# Shaping a minibinder against a Pseudoalteromonas DUF3293 protein

This site asks a binder to cover an exposed hydrophobic helix face, accommodate the charged residues around it, and hold a C-terminal tail with no regular structure. The target is a DUF3293 domain-containing protein from an unclassified Pseudoalteromonas, and the binder is a 93-residue helical miniprotein. All structures and outcomes in this ranked series of variants are computed, not measured.

Target: MLTPEIKRIAPALLDVYLDDYKEASFVFAQPLPKAASGCVITAFNPYGRKVGIRKNRYLHGLLIDAIRHFRYTNGFGGDKRMLYRETSVFVSCDPRLAWRYLRRFQQNGVYVVRRGMLYLLLADGREFKLGCTLAKRVHKRPCLPRQNRAQAL

Starting binder: SDDDDENSPDDQEILKKEEELADKYSKGEISYDEGYKIYKEILKEMGRKYGVSDEDAEFLADHVQGPVRREAFSKLRKKFRKLKNAYKEYAAL

Backbone model:
């Protein structure tokens, strides 16, 4: 059964997100190689639109099905304090596949890792050198604060 | 740390509404779900003062989190300011 295409957010709104994306940090279940190549991907909330836990679990399953023949590790991508974070996966693969996964899972961005160096590729085709290694952005001792809606009130 | 400050009369009016809402919730006068709907309306009102559409304001509100209520609200105000500037830049194209 075909899934309807989810509406892309406007370029102006994407630009507001850009700073958050450029400052992302990560936590992974398993250590990464020092000179890893591949990408960091999420399937959650296509184009940033919240779709609920049942749909997100389904989408994550599709992502795993697409990448399970590569070496991968589960984790999270989010802000420095992990107050906002999403289920993510690092995949050891040809980094050129990152664009394919970005499009397939309708994401605003994907992280590309080339010989340990970190880049951000956006849905509109722009790519940014982040000037750091993926390893520098990975928490060595993850501390995941509680996410909850009560902070709004 | 921005020079655009919290002393703007428009910002102070919105902050007062947010404080009144938080007080009602803490006193048990409204449920969380009722309070969250009102909170989103306050954020849409703030967005309109920055020229931000209701749709974009609600989208940003759903994606800002902080360890305390004030931090999340402050982050959202900064994002509305950035979005106003981005609209202006894209309109010039």
């Amino acid at each position: 059964m075909l899934t309807p295409e989810i509406k892309r957010i406007a370029p102006a709104l994407l630009d507001v997100y850009l700073d958050d994306y450029k400052e992302a940090s990560f936590v992974f279940a398993q250590p990464l190689p020092k000179a890893a190549s591949g990408c960091v991907i999420t399937a959650f909330n296509p184009y940033g639109r919240k779709v609920g836990i049942r749909k997100n679990r389904y989408l994550h399953g599709l992502l795993i099905d697409a990448i399970r023949h590569f070496r991968y590790t589960n984790g999270f991508g989010g802000d420095k304090r992990m107050l906002y974070r999403e289920t993510s996966v690092f995949v050891s693969c040809d980094p050129r596949l990152a664009w394919r996964y970005l499009r397939r899972f309708q994401q605003n961005g994907v992280y590309v890792v080339r010989r340990g160096m970190l880049y951000l590729l956006l849905a509109d085709g722009r790519e940014f050198k982040l000037g750091c290694t993926l390893a520098k952005r990975v928490h060595k001792r993850p501390c995941l604060p509680r996410q909850n809606r009560a902070q709004a009130l | 740390s921005d020079d655009d400050d919290e002393n703007s009369p428009d910002d102070q009016e919105i902050l007062k509404k947010e404080e009144e809402l938080a007080d009602k919730y803490s006193k048990g006068e409204i449920s969380y779900d009722e309070g969250y709907k009102i909170y989103k309306e306050i954020l849409k009102e703030m967005g309109r003062k920055y020229g931000v559409s209701d749709e974009d304001a609600e989208f940003l509100a759903d994606h800002v989190q902080g360890p305390v209520r004030r931090e999340a609200f402050s982050k959202l105000r900064k994002k509305f300011r950035k979005l106003k500037n981005a609209y202006k830049e894209y309109a010039a194209l």

Initially, binder helices 1 and 2 hold the target's tail, R149 to L153, while helices 3 and 4 cover its helix around L13, V16 and Y17. Each design is compared with its parent, the best design so far, and only improvements are carried forward.

## L21V/L60H

In the L21V/L60H variant, predicted binding is far weaker than in the parent. L21 rests on target L153, and L60 on target L13 and V16. The variant has no reliable pose, but a shorter side chain and a polar ring could each erode hydrophobic packing.

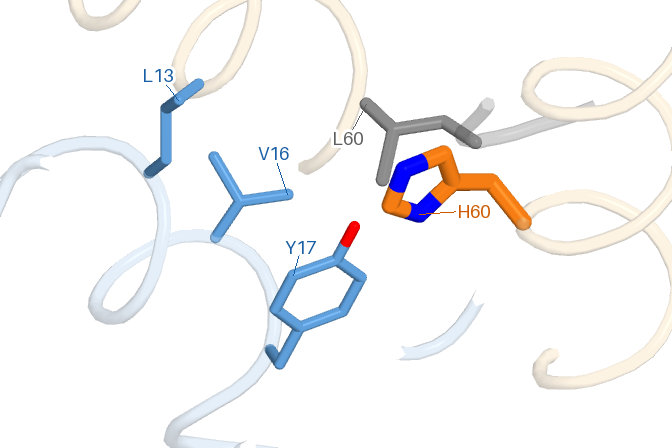
L60H beside target L13, V16 and Y17, with the old side chain gray, the new one orange and target residues blue. In every panel, a dashed line is a polar contact in that particular model; the text goes by what most predictions agree on, which may be fewer bonds.

## H63L/R69F/Y90L

It would seem that H63L/R69F/Y90L leaves predicted affinity much lower. H63 hydrogen-bonds to target Y17 and the G48 backbone, Y90 bonds to target D15, and R69 lies against the tail. Leucine side chains cannot make those bonds, which may be why no convincing complex forms.

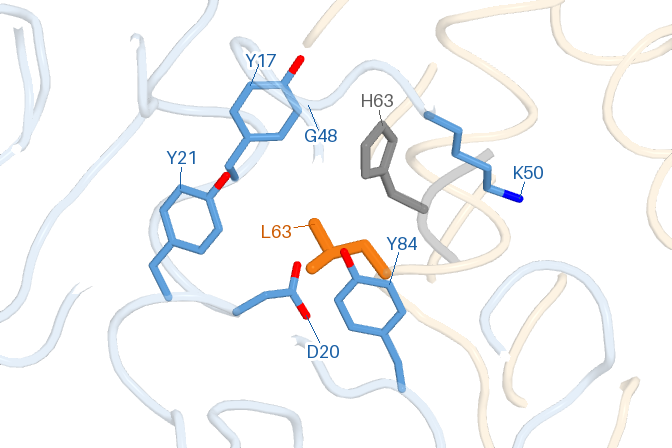
H63L near target Y17, G48 and K50.

## E55L/K82H/Y90R

With E55L/K82H/Y90R, the binder is expected to bind far less readily. E55 only grazes the target, but K82 pairs with target D19 and Y90 covers target P11, A12 and D15. Disturbing these helix 4 contacts seems the likelier cost.

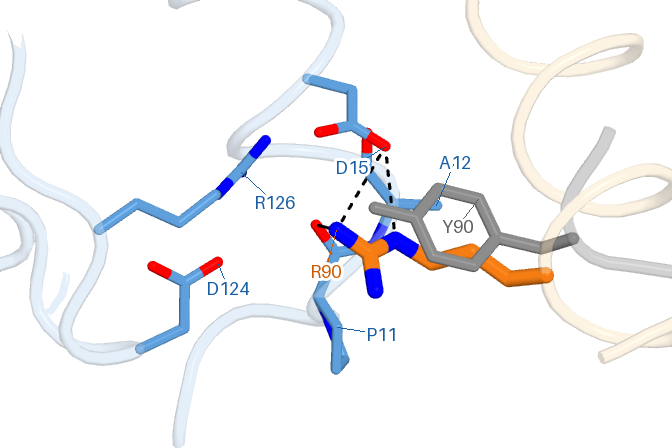
Y90R near target P11, A12 and D15.

## F59E/H63L/G66S/P67E

F59E/H63L/G66S/P67E is predicted to be highly detrimental to binding. F59 nestles among target I9, L13, Y17 and G48, a poor home for a charge. H63's hydrogen-bonding ring also goes, and replacing loop residues G66 and P67 could reshape the backbone beside target Q151.

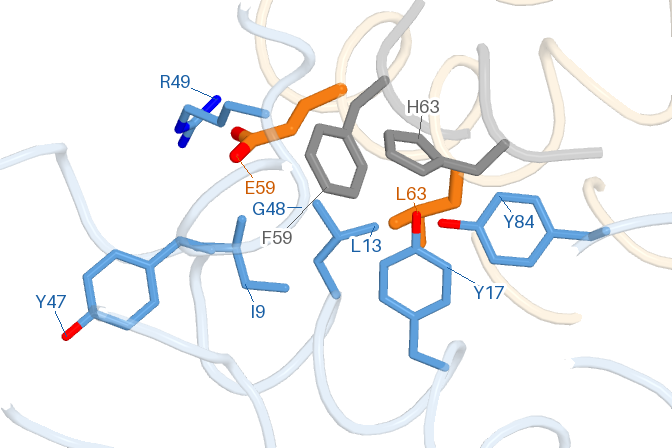
F59E/H63L laid onto the parent's pose, near target I9, L13 and Y17.

## F59E/P67E

Calculations indicate that F59E/P67E strongly disfavors complex formation. This pair therefore does harm even with H63 and G66 intact. Burying a carboxylate at 59 is one plausible cause, and losing proline's packing against target R81 is another.

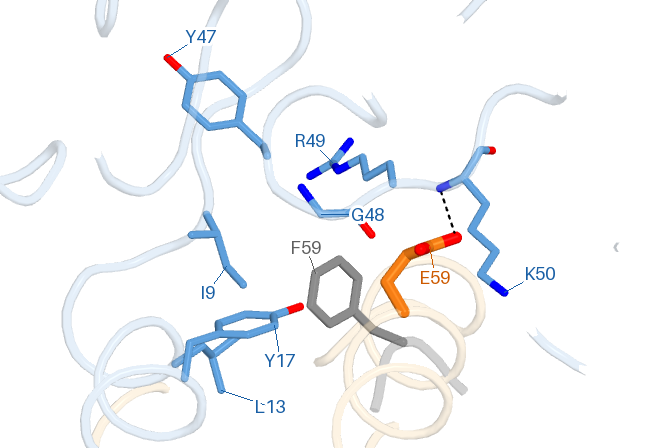
F59E among target I9, L13, Y17 and G48.

## Y32D/Y39H/L60M/Q65Y

In the Y32D/Y39H/L60M/Q65Y variant, modelled binding is much weaker. Y32 and Y39 hold the target's tail, with Y32 bonding to its R149 backbone. Smaller polar residues may loosen that hold, although the mutations facing target L13 and Y84 could contribute.

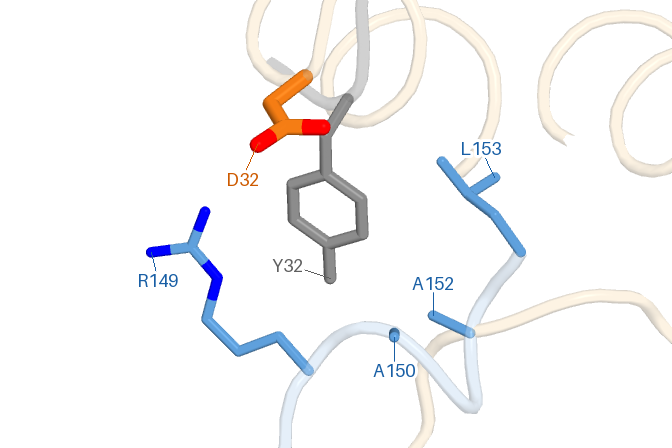
Y32D laid onto the parent's pose, near target R149, A150 and L153.

## E71F/K79D/L83V

E71F/K79D/L83V appears to leave computed affinity far lower. E71 has no stable partner here, but K79 forms a salt bridge with target D20, which aspartate should repel. Valine at 83 may also fall short of target A12, L13 and V16.

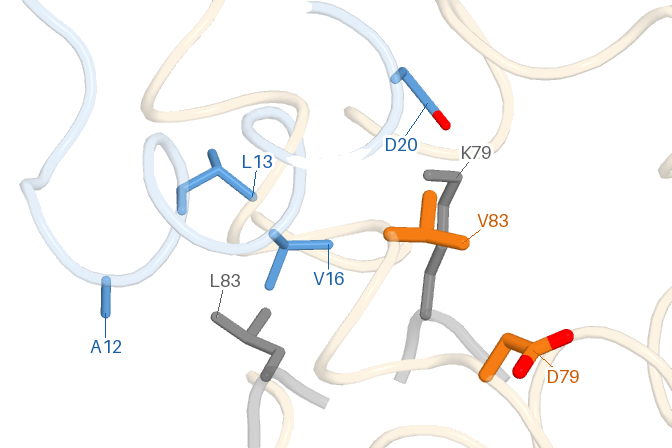
K79D/L83V laid onto the parent's pose, facing target A12, L13, V16 and D20.

## D62Y/E71Q

Carrying D62Y/E71Q, the binder is predicted to bind less readily. D62 only brushes target K50, and E71 makes no lasting contact, so the contacts explain little. Removing two acids might reduce attraction to the target's basic loops.

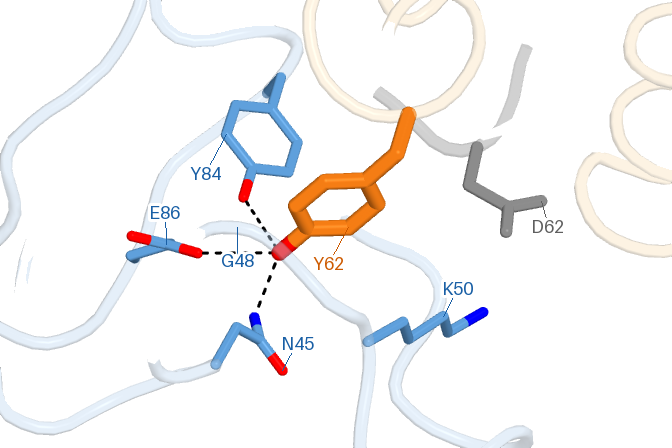
D62Y near target K50, Y84 and E86.

## S26H/Y36A/V68D/Y87T

S26H/Y36A/V68D/Y87T is predicted to benefit binding and becomes the parent. Y36 and Y87 give up packing on target A152 and A12, and Y32 leaves target R149. The replacements make only glancing contacts: H26 and A36 with target L153, D68 with Q151, and T87 with A12. These do not explain the gain, and no single mutation can take the credit.

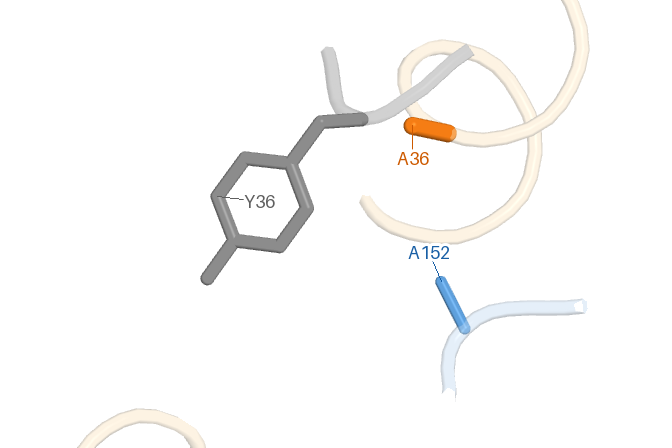
Y36A beside target A152.

## E71R/Y90F

By calculation, E71R/Y90F strongly disfavors the complex. In this parent E71 forms a salt bridge with target R81, so arginine would bring like charges together. Phenylalanine keeps Y90's ring but lacks the hydroxyl for bonding to target D15.

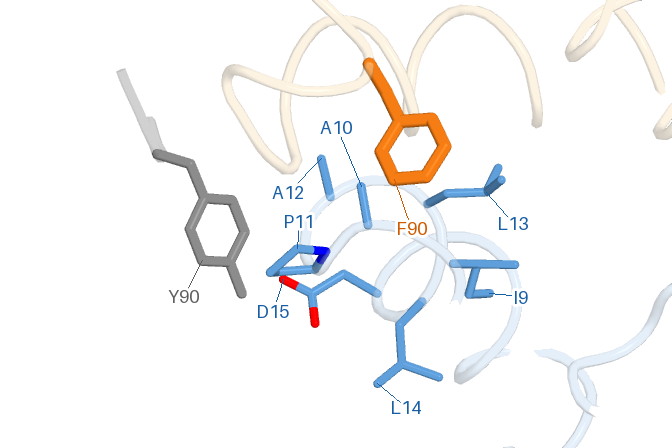
Y90F laid onto the parent's pose, near target P11, A12 and D15.

## Y32E/Y39F

In the Y32E/Y39F variant, predicted binding is far weaker. Y32 lies against target L153 and Y39 against target A152. Glutamate is a poor partner for leucine and seems the harsher change, though Y39's hydroxyl may matter too.

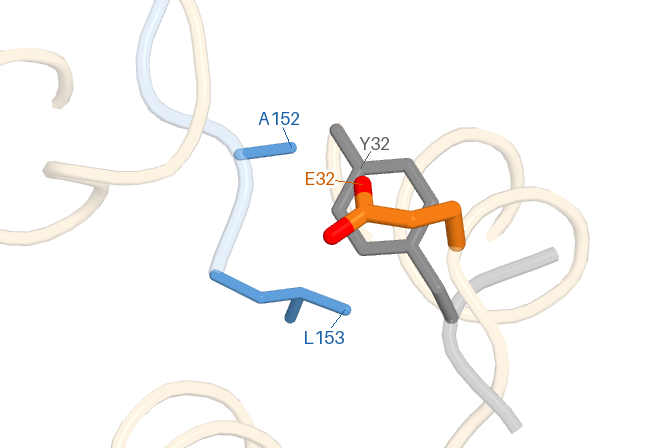
Y32E laid onto the parent's pose, beside target A152 and L153.

## Y25R/D68N/L83F

It would seem that Y25R/D68N/L83F leaves modelled affinity much lower. D68 is marginal to the interface, but arginine replaces a ring that covers target L153. Phenylalanine may crowd L83's place against target A12, L13 and V16; together with the earlier valine, this hints at a need for leucine's shape.

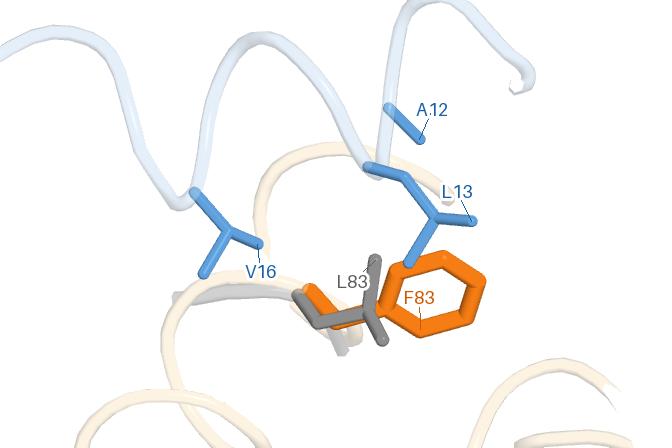
L83F facing target A12, L13 and V16.

## E55Q/F59Q

With E55Q/F59Q, the binder is expected to bind more readily, and both mutations carry forward. Q59 gives up phenylalanine's contacts with target I9 and L13 but hydrogen-bonds to target Y17 and the Y47 and G48 backbone. These bonds from a neutral amide plausibly outweigh losing E55's salt bridge to target R49 and H63's bond to target G48. Y32 also regains target R149.

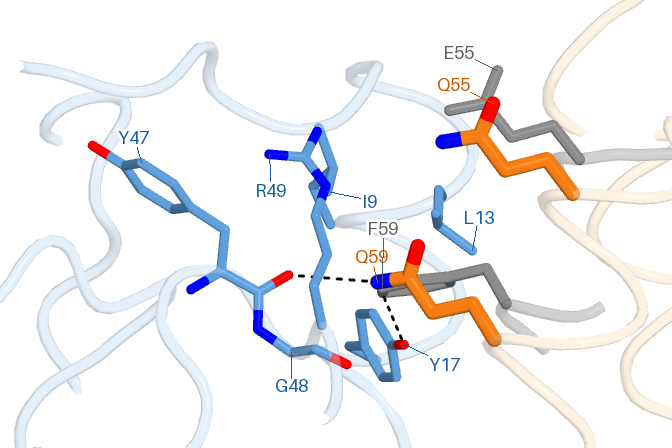
E55Q/F59Q near target Y17, Y47, G48 and R49.

## Q59F/L60A

Q59F/L60A is predicted to be very detrimental to binding. It removes Q59's hydrogen-bonding amide and trims L60, which now sits against target L13 and Y17. The combined loss may leave helix 3 poorly anchored, and no dependable pose emerges.

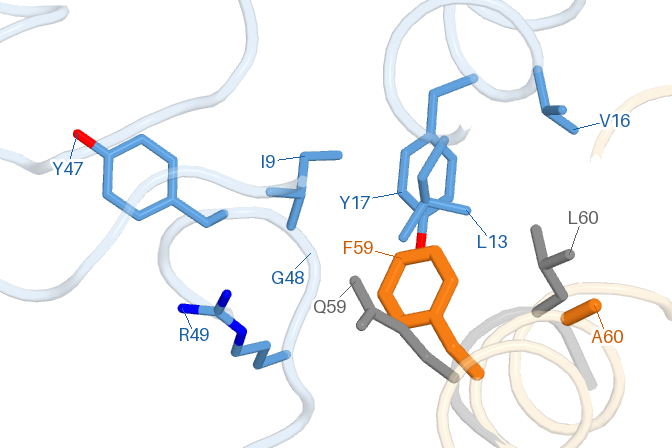
Q59F/L60A laid onto the parent's pose, near target L13, Y17 and G48.

## Q59E/H63L/Q65E/T87L

Calculations indicate that Q59E/H63L/Q65E/T87L strongly disfavors association. Q65 and T87 scarcely reach the target, so suspicion falls on helix 3. Glutamate cannot donate hydrogen bonds as Q59 can, and leucine may fit target Y17 and Y84 less well than H63's flat ring.

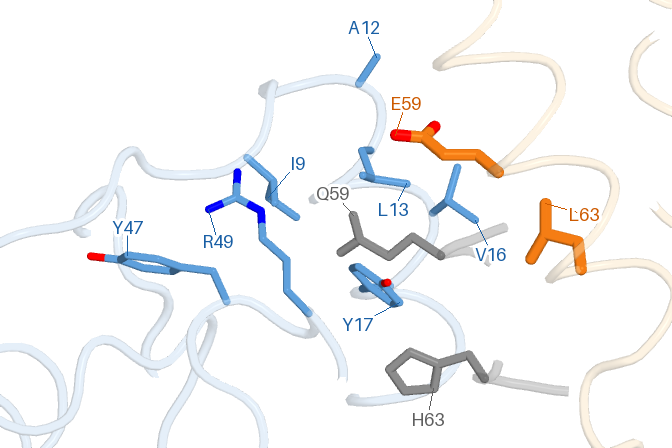
Q59E/H63L laid onto the parent's pose, near target Y17, Y47 and R49.

## Q55E/L60A

In the Q55E/L60A variant, computed binding is much weaker. E55 recovers the salt bridge to target R49, while A60 loses target L13 but touches Y17 and bonds to it through the backbone. The pose shifts, and Q59 loses its bonds to target Y17 and Y47. New contacts, including a bridge from D62 to target K50, apparently cannot compensate.

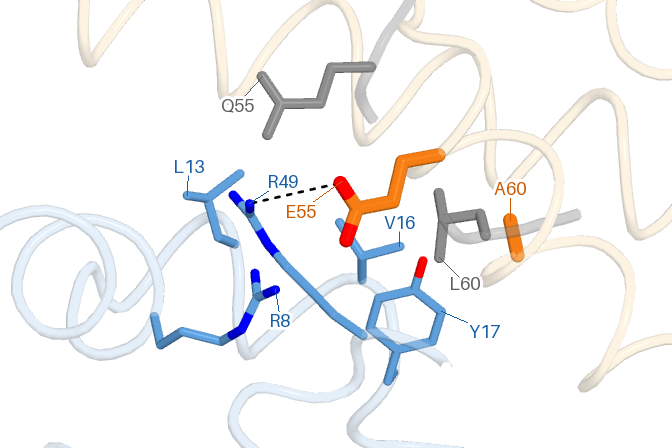
Q55E/L60A near target L13, Y17 and R49.

## Q59F/L60A/T87Y

Q59F/L60A/T87Y appears to leave predicted affinity higher, and it is kept. The binder shifts, placing F59 against target Y17, N45 and G48, and A60 against target Y17. E18 gains target A152, and Y32 and Y39 gain target A150, while contacts with target R81, L83 and L153 are lost from E71, P67 and R69, respectively.

Only T87Y separates this design from Q59F/L60A, so it makes the difference in this background. Yet Y87 has no persistent target contact, and its effect is presumably indirect.

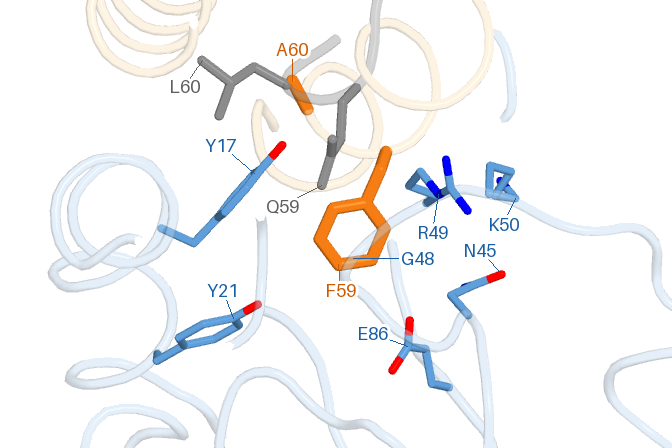
Q59F/L60A near target Y17, N45 and G48.

## S26H/Y36A/E55Q/L60A/V68D in the complex

That last design is the best overall, with predicted binding far better than the start's. Positions 59 and 87 have reverted, leaving five net mutations.

Final binder: SDDDDENSPDDQEILKKEEELADKYHKGEISYDEGAKIYKEILKEMGRKYGVSDQDAEFAADHVQGPDRREAFSKLRKKFRKLKNAYKEYAAL

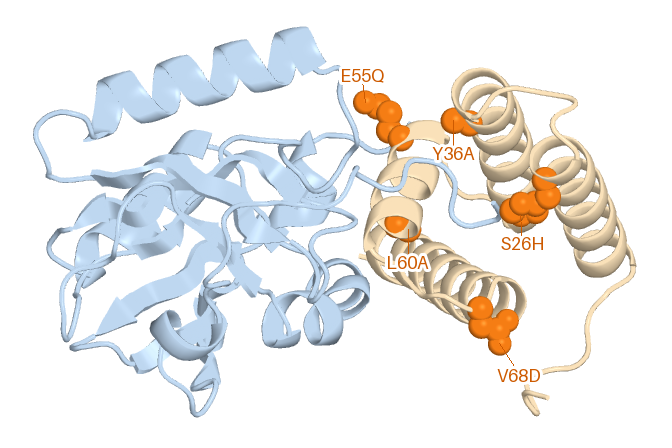
The final complex, with the target pale blue, the binder pale orange and side chains that differ from the start as orange spheres.

## What this target wants

The predictions favor a hydrophobic and aromatic cradle for the target's tail, built from binder L21, Y25, Y32 and Y39, with D33 pairing with target R149. Along helix 4, they favor leucine at 83 against target V16 and a positive charge at 79 opposite target D20.

Around target Y17, they favor histidine at 63 and a neutral residue at 59, either glutamine for hydrogen bonds or phenylalanine for packing. Position 60 suits leucine, with alanine succeeding only alongside F59 and Y87 in a shifted pose. In that pose, binder Q55 and D62 engage target K50.

The predictions argue against acids at 32, 59 and 79, leucine at 63, and replacing L83 or Y90, although Y90 is outside the final interface. Each of these mutations comes with others, so the individual preferences remain inferences.